# Substitutions in a minibinder against a response regulator receiver domain

The target was a response regulator receiver domain with the sequence: MNNSLRVLVADGDPQVCSALKLFLEQQPDTLVSVAGRAEEAANLAAGSTPDIILLDWQLACKSSCGGFIHELRRLCPGAAVIAMSARPEARQAALNGGADRFFSKNENPCILLSSLGKLAGRKAADCPSR

The starting minibinder had the sequence: MSKKAKKKIEKILRDFERKLREIIRFFERMIRKILRKAKKRGKKSKKEREKVEKKLEKLLEAAAAWLGNLLDRFEEALKEAEEEAEEEEEEE

Here is the predicted structure of the unmutated complex.
Amino acid sequence: MNNSLRVLVADGDPQVCSALKLFLEQQPDTLVSVAGRAEEAANLAAGSTPDIILLDWQLACKSSCGGFIHELRRLCPGAAVIAMSARPEARQAALNGGADRFFSKNENPCILLSSLGKLAGRKAADCPSR
Amino acid sequence: MSKKAKKKIEKILRDFERKLREIIRFFERMIRKILRKAKKRGKKSKKEREKVEKKLEKLLEAAAAWLGNLLDRFEEALKEAEEEAEEEEEEE
């Protein structure tokens, strides 16, 4: 139990949440929670203390014009925050807003899985690059 | 169409084709992985078969979401490139 990686997926699109939960649960000892709303994500961050928060950038912007990541860090200071967007131009705004990393939702999901493995000190995700 | 506009459209097409191929390969391998695990478990129970079917359904929904994001970005990029080419022609 102490070696489990806890991941919170905060995205308003339930299909994205389901997809990421499925992809991440293929990884060993990975526990995934999902939140469709910023309020729910904040409650889960405070209550379950995730190691990694995958945060849809549009969800973060709706909640608090760039302050939501600061709130998450106050609630869960140990978590790494990866901002996600279908718009690659959001990268700089998300990093300026406090995200540790950025992932584009129109790219191969294997890129995200590899990033999570590195953050957890694990072997690269089982990516179908071949 | 200008040489500049043609190059930009060609890059957009190449980027789309590459990303499309990569995403399709990812989902194809995920499907094969799920089916391979199911085959190793054999013909166990109706409950096990329903679990595999549910995973495949969710995977197909995920593929639609990812491909939809790619298609939206591709359409937007083409629209922007066409508008830029039209503006260049009007300025001449």

Binding was never measured; all structures and outcomes described here were computed predictions.

## Step 1: F26Y, F27Y and R29K

Three substitutions were made in the binder's first helix, where Phe26 lay against target Phe23, Pro109, Cys110 and Leu113, Phe27 against target Phe23, and Arg29 against target Pro128. In short, binding was likely much worse, and the starting sequence remained the working design. The variant could not be placed reliably on the target. Burying tyrosine hydroxyls in a nonpolar patch may have been costly, although no substitution was isolated.

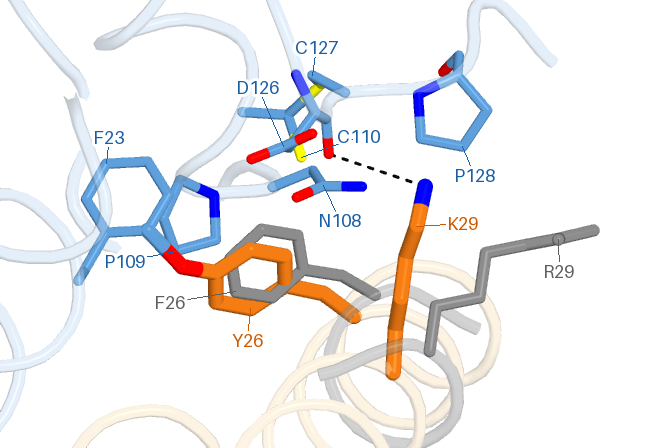
F26Y and R29K near target Phe23, Pro109 and Pro128, with old side chains gray, new ones orange and target residues blue. Only one of the repeated predictions is pictured each time, with dashes for its possible hydrogen bonds; a bond that most other predictions lack is treated as absent in the text.

## Step 2: F26L and R29V

These substitutions shortened binder Phe26, on the patch around target Phe23, and binder Arg29, beside target Pro128. When they were introduced, predicted affinity fell sharply, and both were discarded. No dependable bound arrangement emerged, possibly because leucine could not cover the surface that the ring had occupied.

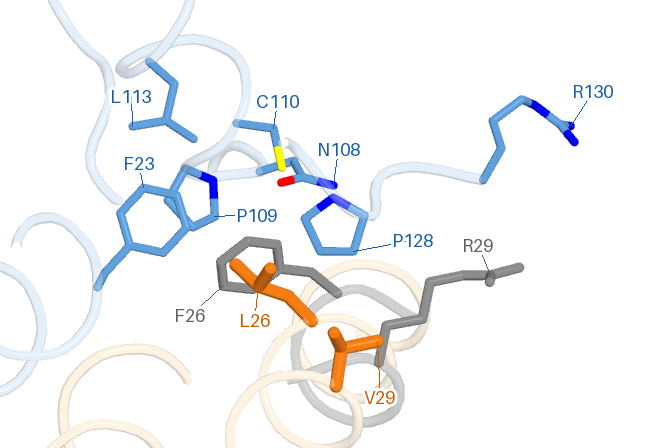
F26L and R29V with target Phe23, Pro109, Leu113 and Pro128.

## Step 3: F27L

Binder Phe27, whose sole partner was target Phe23, became leucine. Between variant and working design, predicted binding strongly favored the working design. The binding geometry became uncertain after this single change, suggesting that the interface needed the phenyl ring's shape as well as its hydrophobicity.

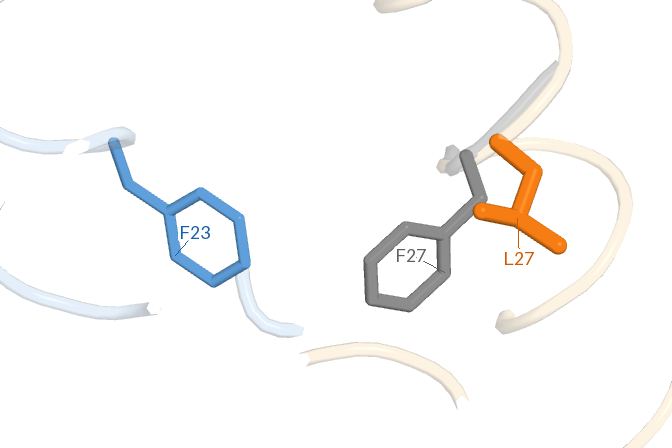
F27L beside target Phe23, with the variant superimposed on the earlier design's pose.

## Step 4: M30D, A65G and E76Q

Here both helices were examined. Binder Met30 had rested on target Phe23 and Gln26, Ala65 had grazed target Gln15, and Glu76 had formed a salt bridge with target Arg87. Predicted binding was greatly diminished, and the set was dropped. No reliable complex was obtained. A charge beside an aromatic ring, a helix loosened by glycine and a lost ion pair were all plausible causes.

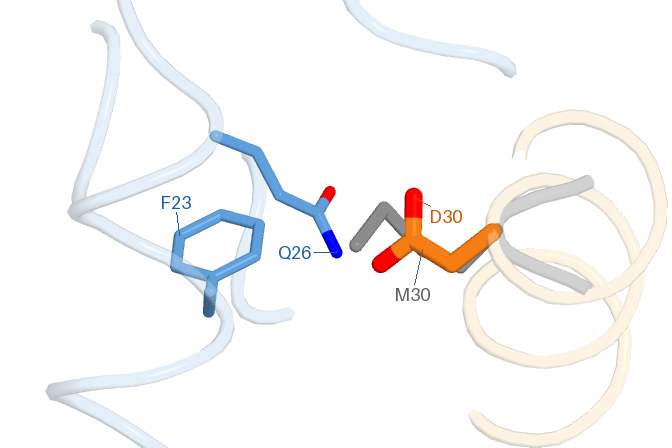
M30D with target Phe23 and Gln26.

## Step 5: F26L and K33R

Leucine again replaced binder Phe26 on the nonpolar patch, while arginine replaced binder Lys33, the salt-bridge partner of target Asp126. Put briefly, binding was likely far worse, and neither was kept. The binder's placement was again unresolved. Since arginine preserved the charge, suspicion fell on F26L, shared with step 2.

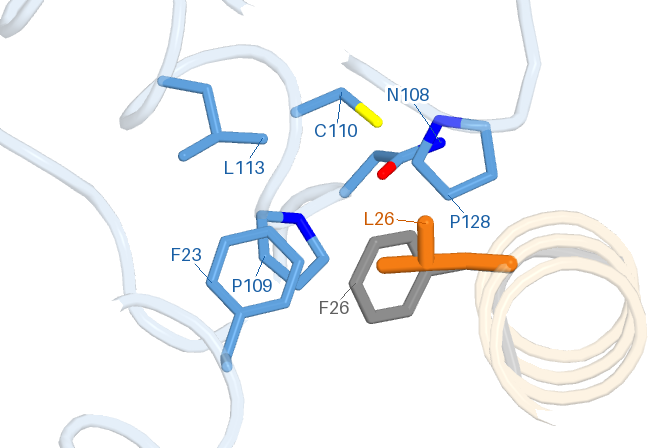
F26L among target Phe23, Pro109, Cys110 and Leu113.

## Step 6: R73W

Arg73, on the binder's second helix, sat near the similarly charged target Arg87. When tryptophan took its place, predicted affinity rose, and the variant became the working design. Trp73 lay against target Pro88 and Asn106, although binder Asn69 lost its contact with the latter. The gain probably reflected relief of repulsion, added packing against the target's surface, or both.

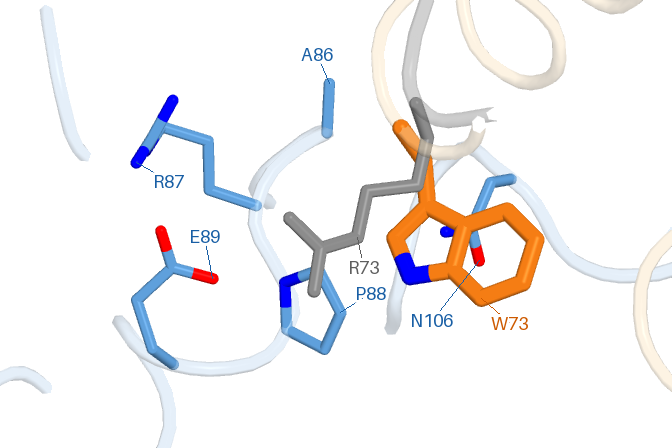
R73W with target Arg87, Pro88 and Asn106.

## Step 7: E22P, F27Y and K33F

Binder Glu22 touched target Asn108 near the acidic Glu107, Phe27 met target Phe23, and Lys33 now only brushed target Gln26. Against this variant, the working design held a large advantage in predicted binding and was retained. No trustworthy pose was found. Proline may have disrupted the first helix, and F27Y had also accompanied the loss in step 1.

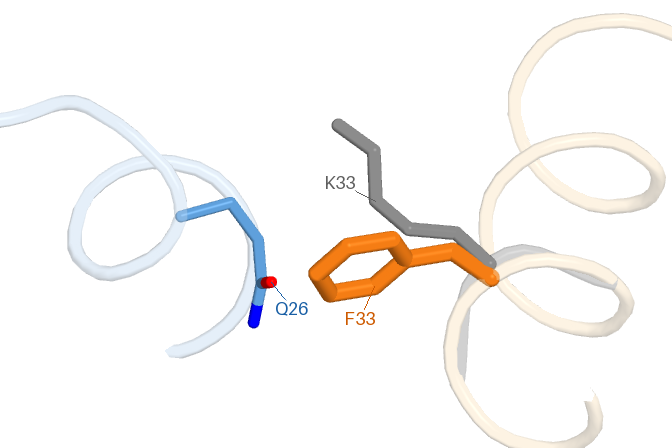
K33F near target Gln26, with the variant overlaid on the earlier design's pose.

## Step 8: F26M

Here methionine was examined in place of binder Phe26, which contacted target Phe23, Pro109, Cys110 and Leu113. Modelled binding was diminished, so phenylalanine stayed. Met26 reached target Phe23, Asn108 and Pro109 but neither Cys110 nor Leu113, and binder Phe27 lost its contact with target Phe23. A flexible chain apparently filled this site less well than a flat ring.

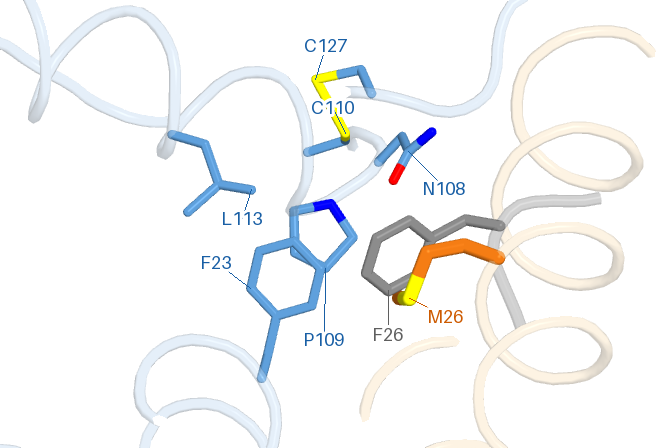
F26M with target Phe23, Asn108, Pro109, Cys110 and Leu113.

## Step 9: K19D and K33Q

Two binder lysines were replaced: Lys19, which formed a salt bridge with target Glu107, and Lys33, at the edge of target Gln26. In short, binding was likely much weaker, and the pair was rejected. Asp19 had no stable partner, whereas Gln33 reached target Pro128. Charge reversal opposite Glu107 was the likelier cause, despite new packing elsewhere.

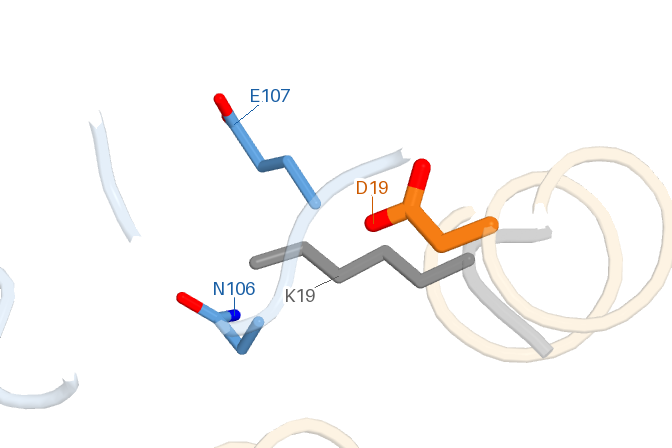
K19D with target Asn106 and Glu107.

## Step 10: K33R

Binder Lys33, in marginal contact with target Gln26, was next changed alone. When arginine was introduced, predicted affinity held about level, and the working design was unchanged. Arg33 paired with target Asp126, but binder Lys37 lost a hydrogen bond to target Gln26, perhaps offsetting the gain. This result further implicated F26L in step 5.

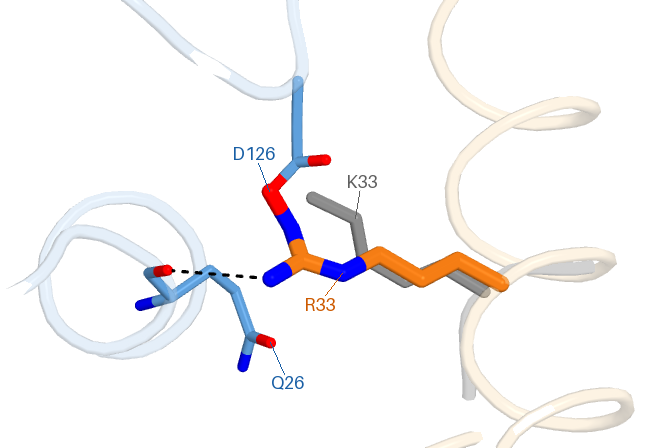
K33R with target Gln26 and Asp126.

## Step 11: M30R and E80H

Binder Met30 lay on target Phe23 and Gln26, while binder Glu80 was near the like charge of target Glu89. The variant and the working design roughly tied in predicted binding, and neither substitution was adopted. Arg30 formed a salt bridge with target Asp126, and His80 found no lasting contact. The ion pair may have compensated for lost packing, an option unavailable to aspartate in step 4.

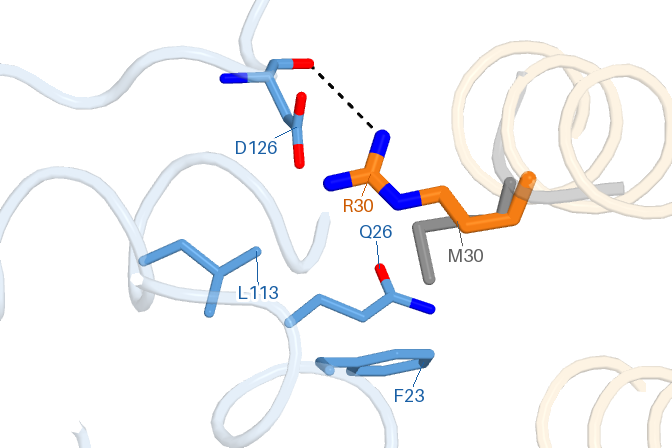
M30R with target Phe23, Gln26 and Asp126.

## Step 12: R29W and K55L

Here hydrophobic replacements were examined for binder Arg29, which rested on target Pro128, and binder Lys55, which skimmed target Leu22. Predicted binding was enhanced, and both were carried forward. Trp29 spread across target Asp126, Cys127 and Pro128, while Leu55 settled against target Leu22. Either could have helped by burying more nonpolar surface.

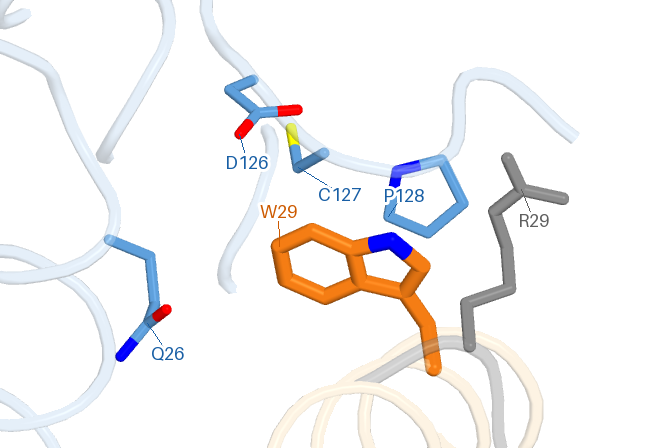
R29W with target Asp126, Cys127 and Pro128.

## Step 13: L59N and N69F

On the second helix, binder Leu59 now contacted target Phe23, and binder Asn69 met target Ala86 and Lys105. Put briefly, binding was likely better, and both substitutions entered the working design. Asn59 lay against target Leu22, while Phe69 kept its predecessor's partners and added target Val16. The ring's greater reach seemed the simpler explanation, though it was not tested alone.

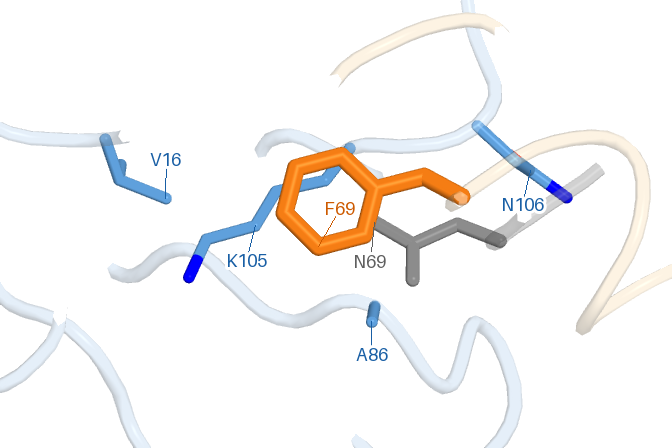
N69F with target Val16, Ala86 and Lys105.

## Step 14: K33R, A65L and W73Y

At this stage binder Lys33 paired with target Asp126, Ala65 had no consistent partner, and Trp73 covered target Pro88 and Asn106. When all three were replaced, predicted affinity rose, and the variant became the working design. Arg33 kept the salt bridge, leaned on target Gln26 and hydrogen-bonded to its backbone. Leu65 engaged target Gln15 and Val16, and Tyr73 preserved the tryptophan's contacts. The first helix gained contacts with the target's C-terminal tail but lost polar ones to target Asn106 and Glu107. Because K33R had been neutral earlier, Leu65 was a plausible contributor, but credit could not be assigned.

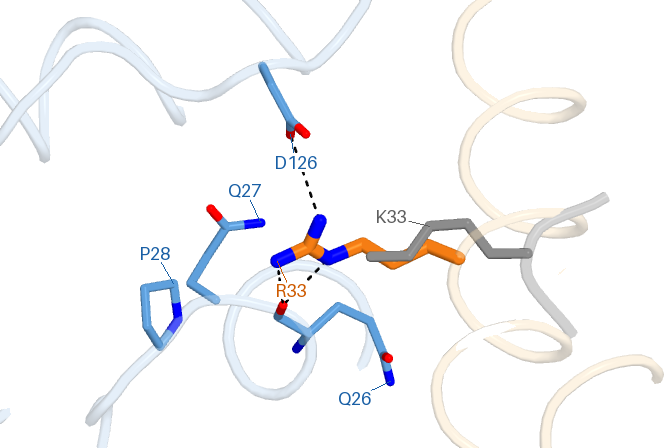
K33R with target Gln26, Gln27, Pro28 and Asp126.

## Step 15: S45G, K58E and W66I

Binder Ser45, in a loop, had no stable target contact, and Lys58 grazed target Ser18 and Leu22. Binder Trp66 nestled among target Leu20, Phe23, Phe103, Lys105 and Pro109, hydrogen-bonding to the backbone of Lys105 and Glu107. In predicted binding, the advantage went to the working design, which was kept. Ile66 retained only target Phe23 and Pro109, while Gly45 and Glu58 remained peripheral. Losing the indole's bulk and hydrogen bonds probably explained the decline.

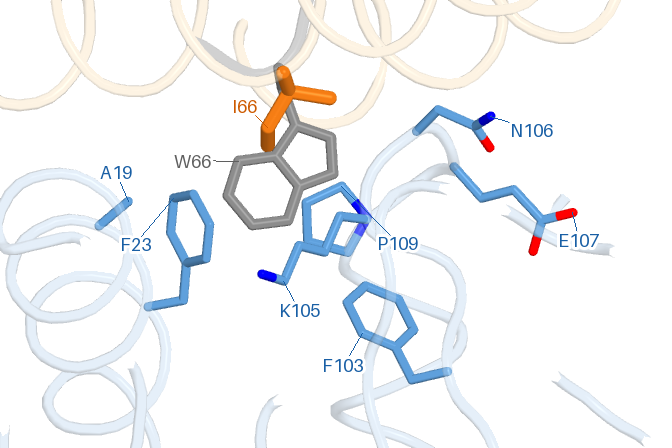
W66I with target Phe23, Phe103, Lys105, Glu107 and Pro109.

## Step 16: R25A and E90A

Here alanine was examined at binder Arg25, which touched target Pro128, and binder Glu90, which lacked a steady partner. Predicted binding was essentially unaffected, and the pair was not retained. Ala25 still reached Pro128 and Ala90 remained unengaged, suggesting that neither charge contributed much.

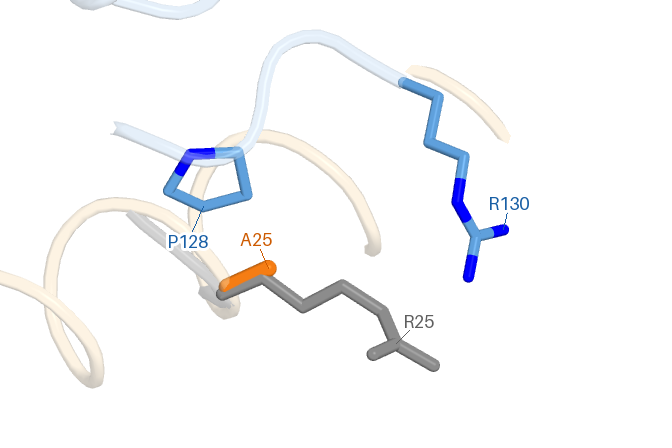
R25A with target Pro128 and Arg130.

## Step 17: N59L, W66M and F69N

Binder Asn59 touched target Leu22, Trp66 filled the site between target Phe23 and Lys105, and Phe69 spanned target Val16, Ala86, Lys105 and Asn106. In short, replacing them likely made binding far worse, and the working design stood. Leu59 kept its partner, but Met66 held only target Phe23 and Pro109, and Asn69 scarcely reached target Asn106. Binder Lys19 also lost its salt bridge. Removing two neighboring rings probably compounded the damage.

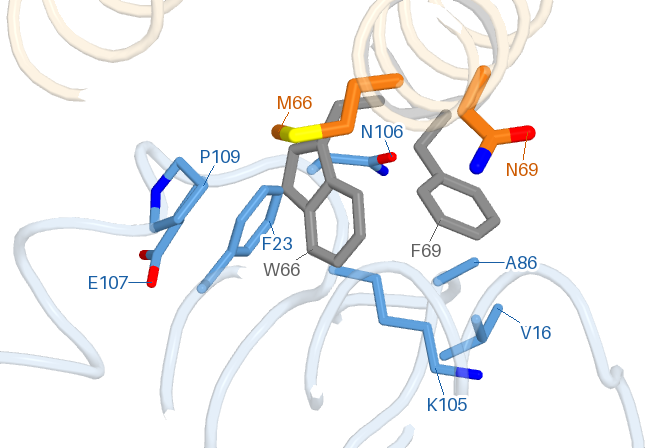
W66M and F69N with target Val16, Phe23, Lys105, Asn106 and Pro109.

## Step 18: L55I, F69S and Y73F

Binder Leu55 by now only brushed target Leu22, Phe69 covered target Val16, Ala86, Lys105 and Asn106, and Tyr73 met target Pro88 and Asn106. When the substitutions were introduced, predicted affinity fell, and none was kept. Ile55 and Phe73 reproduced the earlier contacts, whereas Ser69 lost Val16 and hardly reached the other partners, making F69S the probable cause.

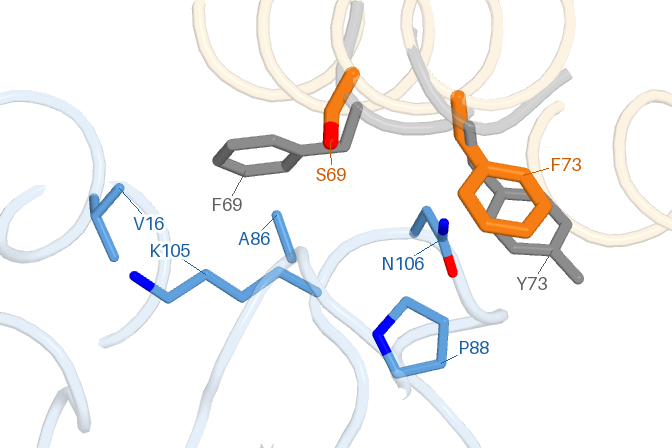
F69S and Y73F with target Val16, Ala86, Pro88, Lys105 and Asn106.

## R29W, K33R, K55L, L59N, A65L, N69F and R73Y together

The best design overall came from step 14. It was predicted to bind far better than the starting design, through a confidently modelled interface.

Its sequence was: MSKKAKKKIEKILRDFERKLREIIRFFEWMIRRILRKAKKRGKKSKKEREKVEKLLEKNLEAAALWLGFLLDYFEEALKEAEEEAEEEEEEE

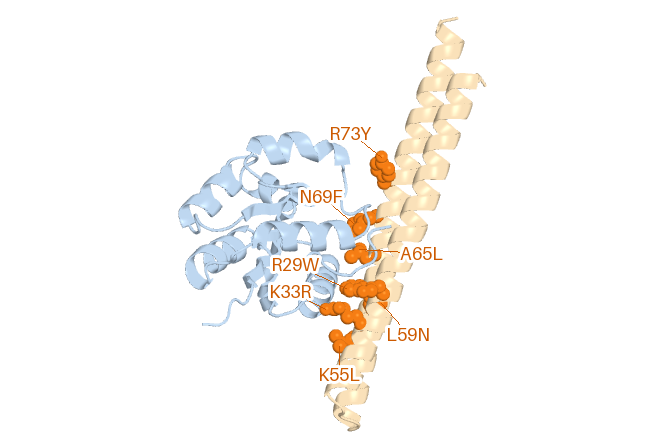
The whole final complex, with the target pale blue, the binder pale orange and side chains differing from the start as orange spheres.

The predictions favored an aromatic core of binder Phe26, Phe27 and Trp66 around target Phe23 and Pro109, with the tryptophan also hydrogen-bonding to the target backbone. They favored further rings around this core: Trp29 on the target's tail, Phe69 near target Val16 and Ala86, and tryptophan or tyrosine at binder position 73 against target Pro88. Leu65 extended this packing, although among these additions only Trp73 was tested alone. Positive side chains suited binder positions 19 and 33, opposite target Glu107 and Asp126, while position 30 tolerated methionine or arginine.

The predictions disfavored nonaromatic side chains at binder positions 26, 27, 66 and 69, and arginine at position 73 near target Arg87. On the weaker evidence of combined substitutions, which also underlay the conclusions for positions 66 and 69, they argued against tyrosine at binder positions 26 and 27, aspartate at 19 and 30, and proline within the first helix.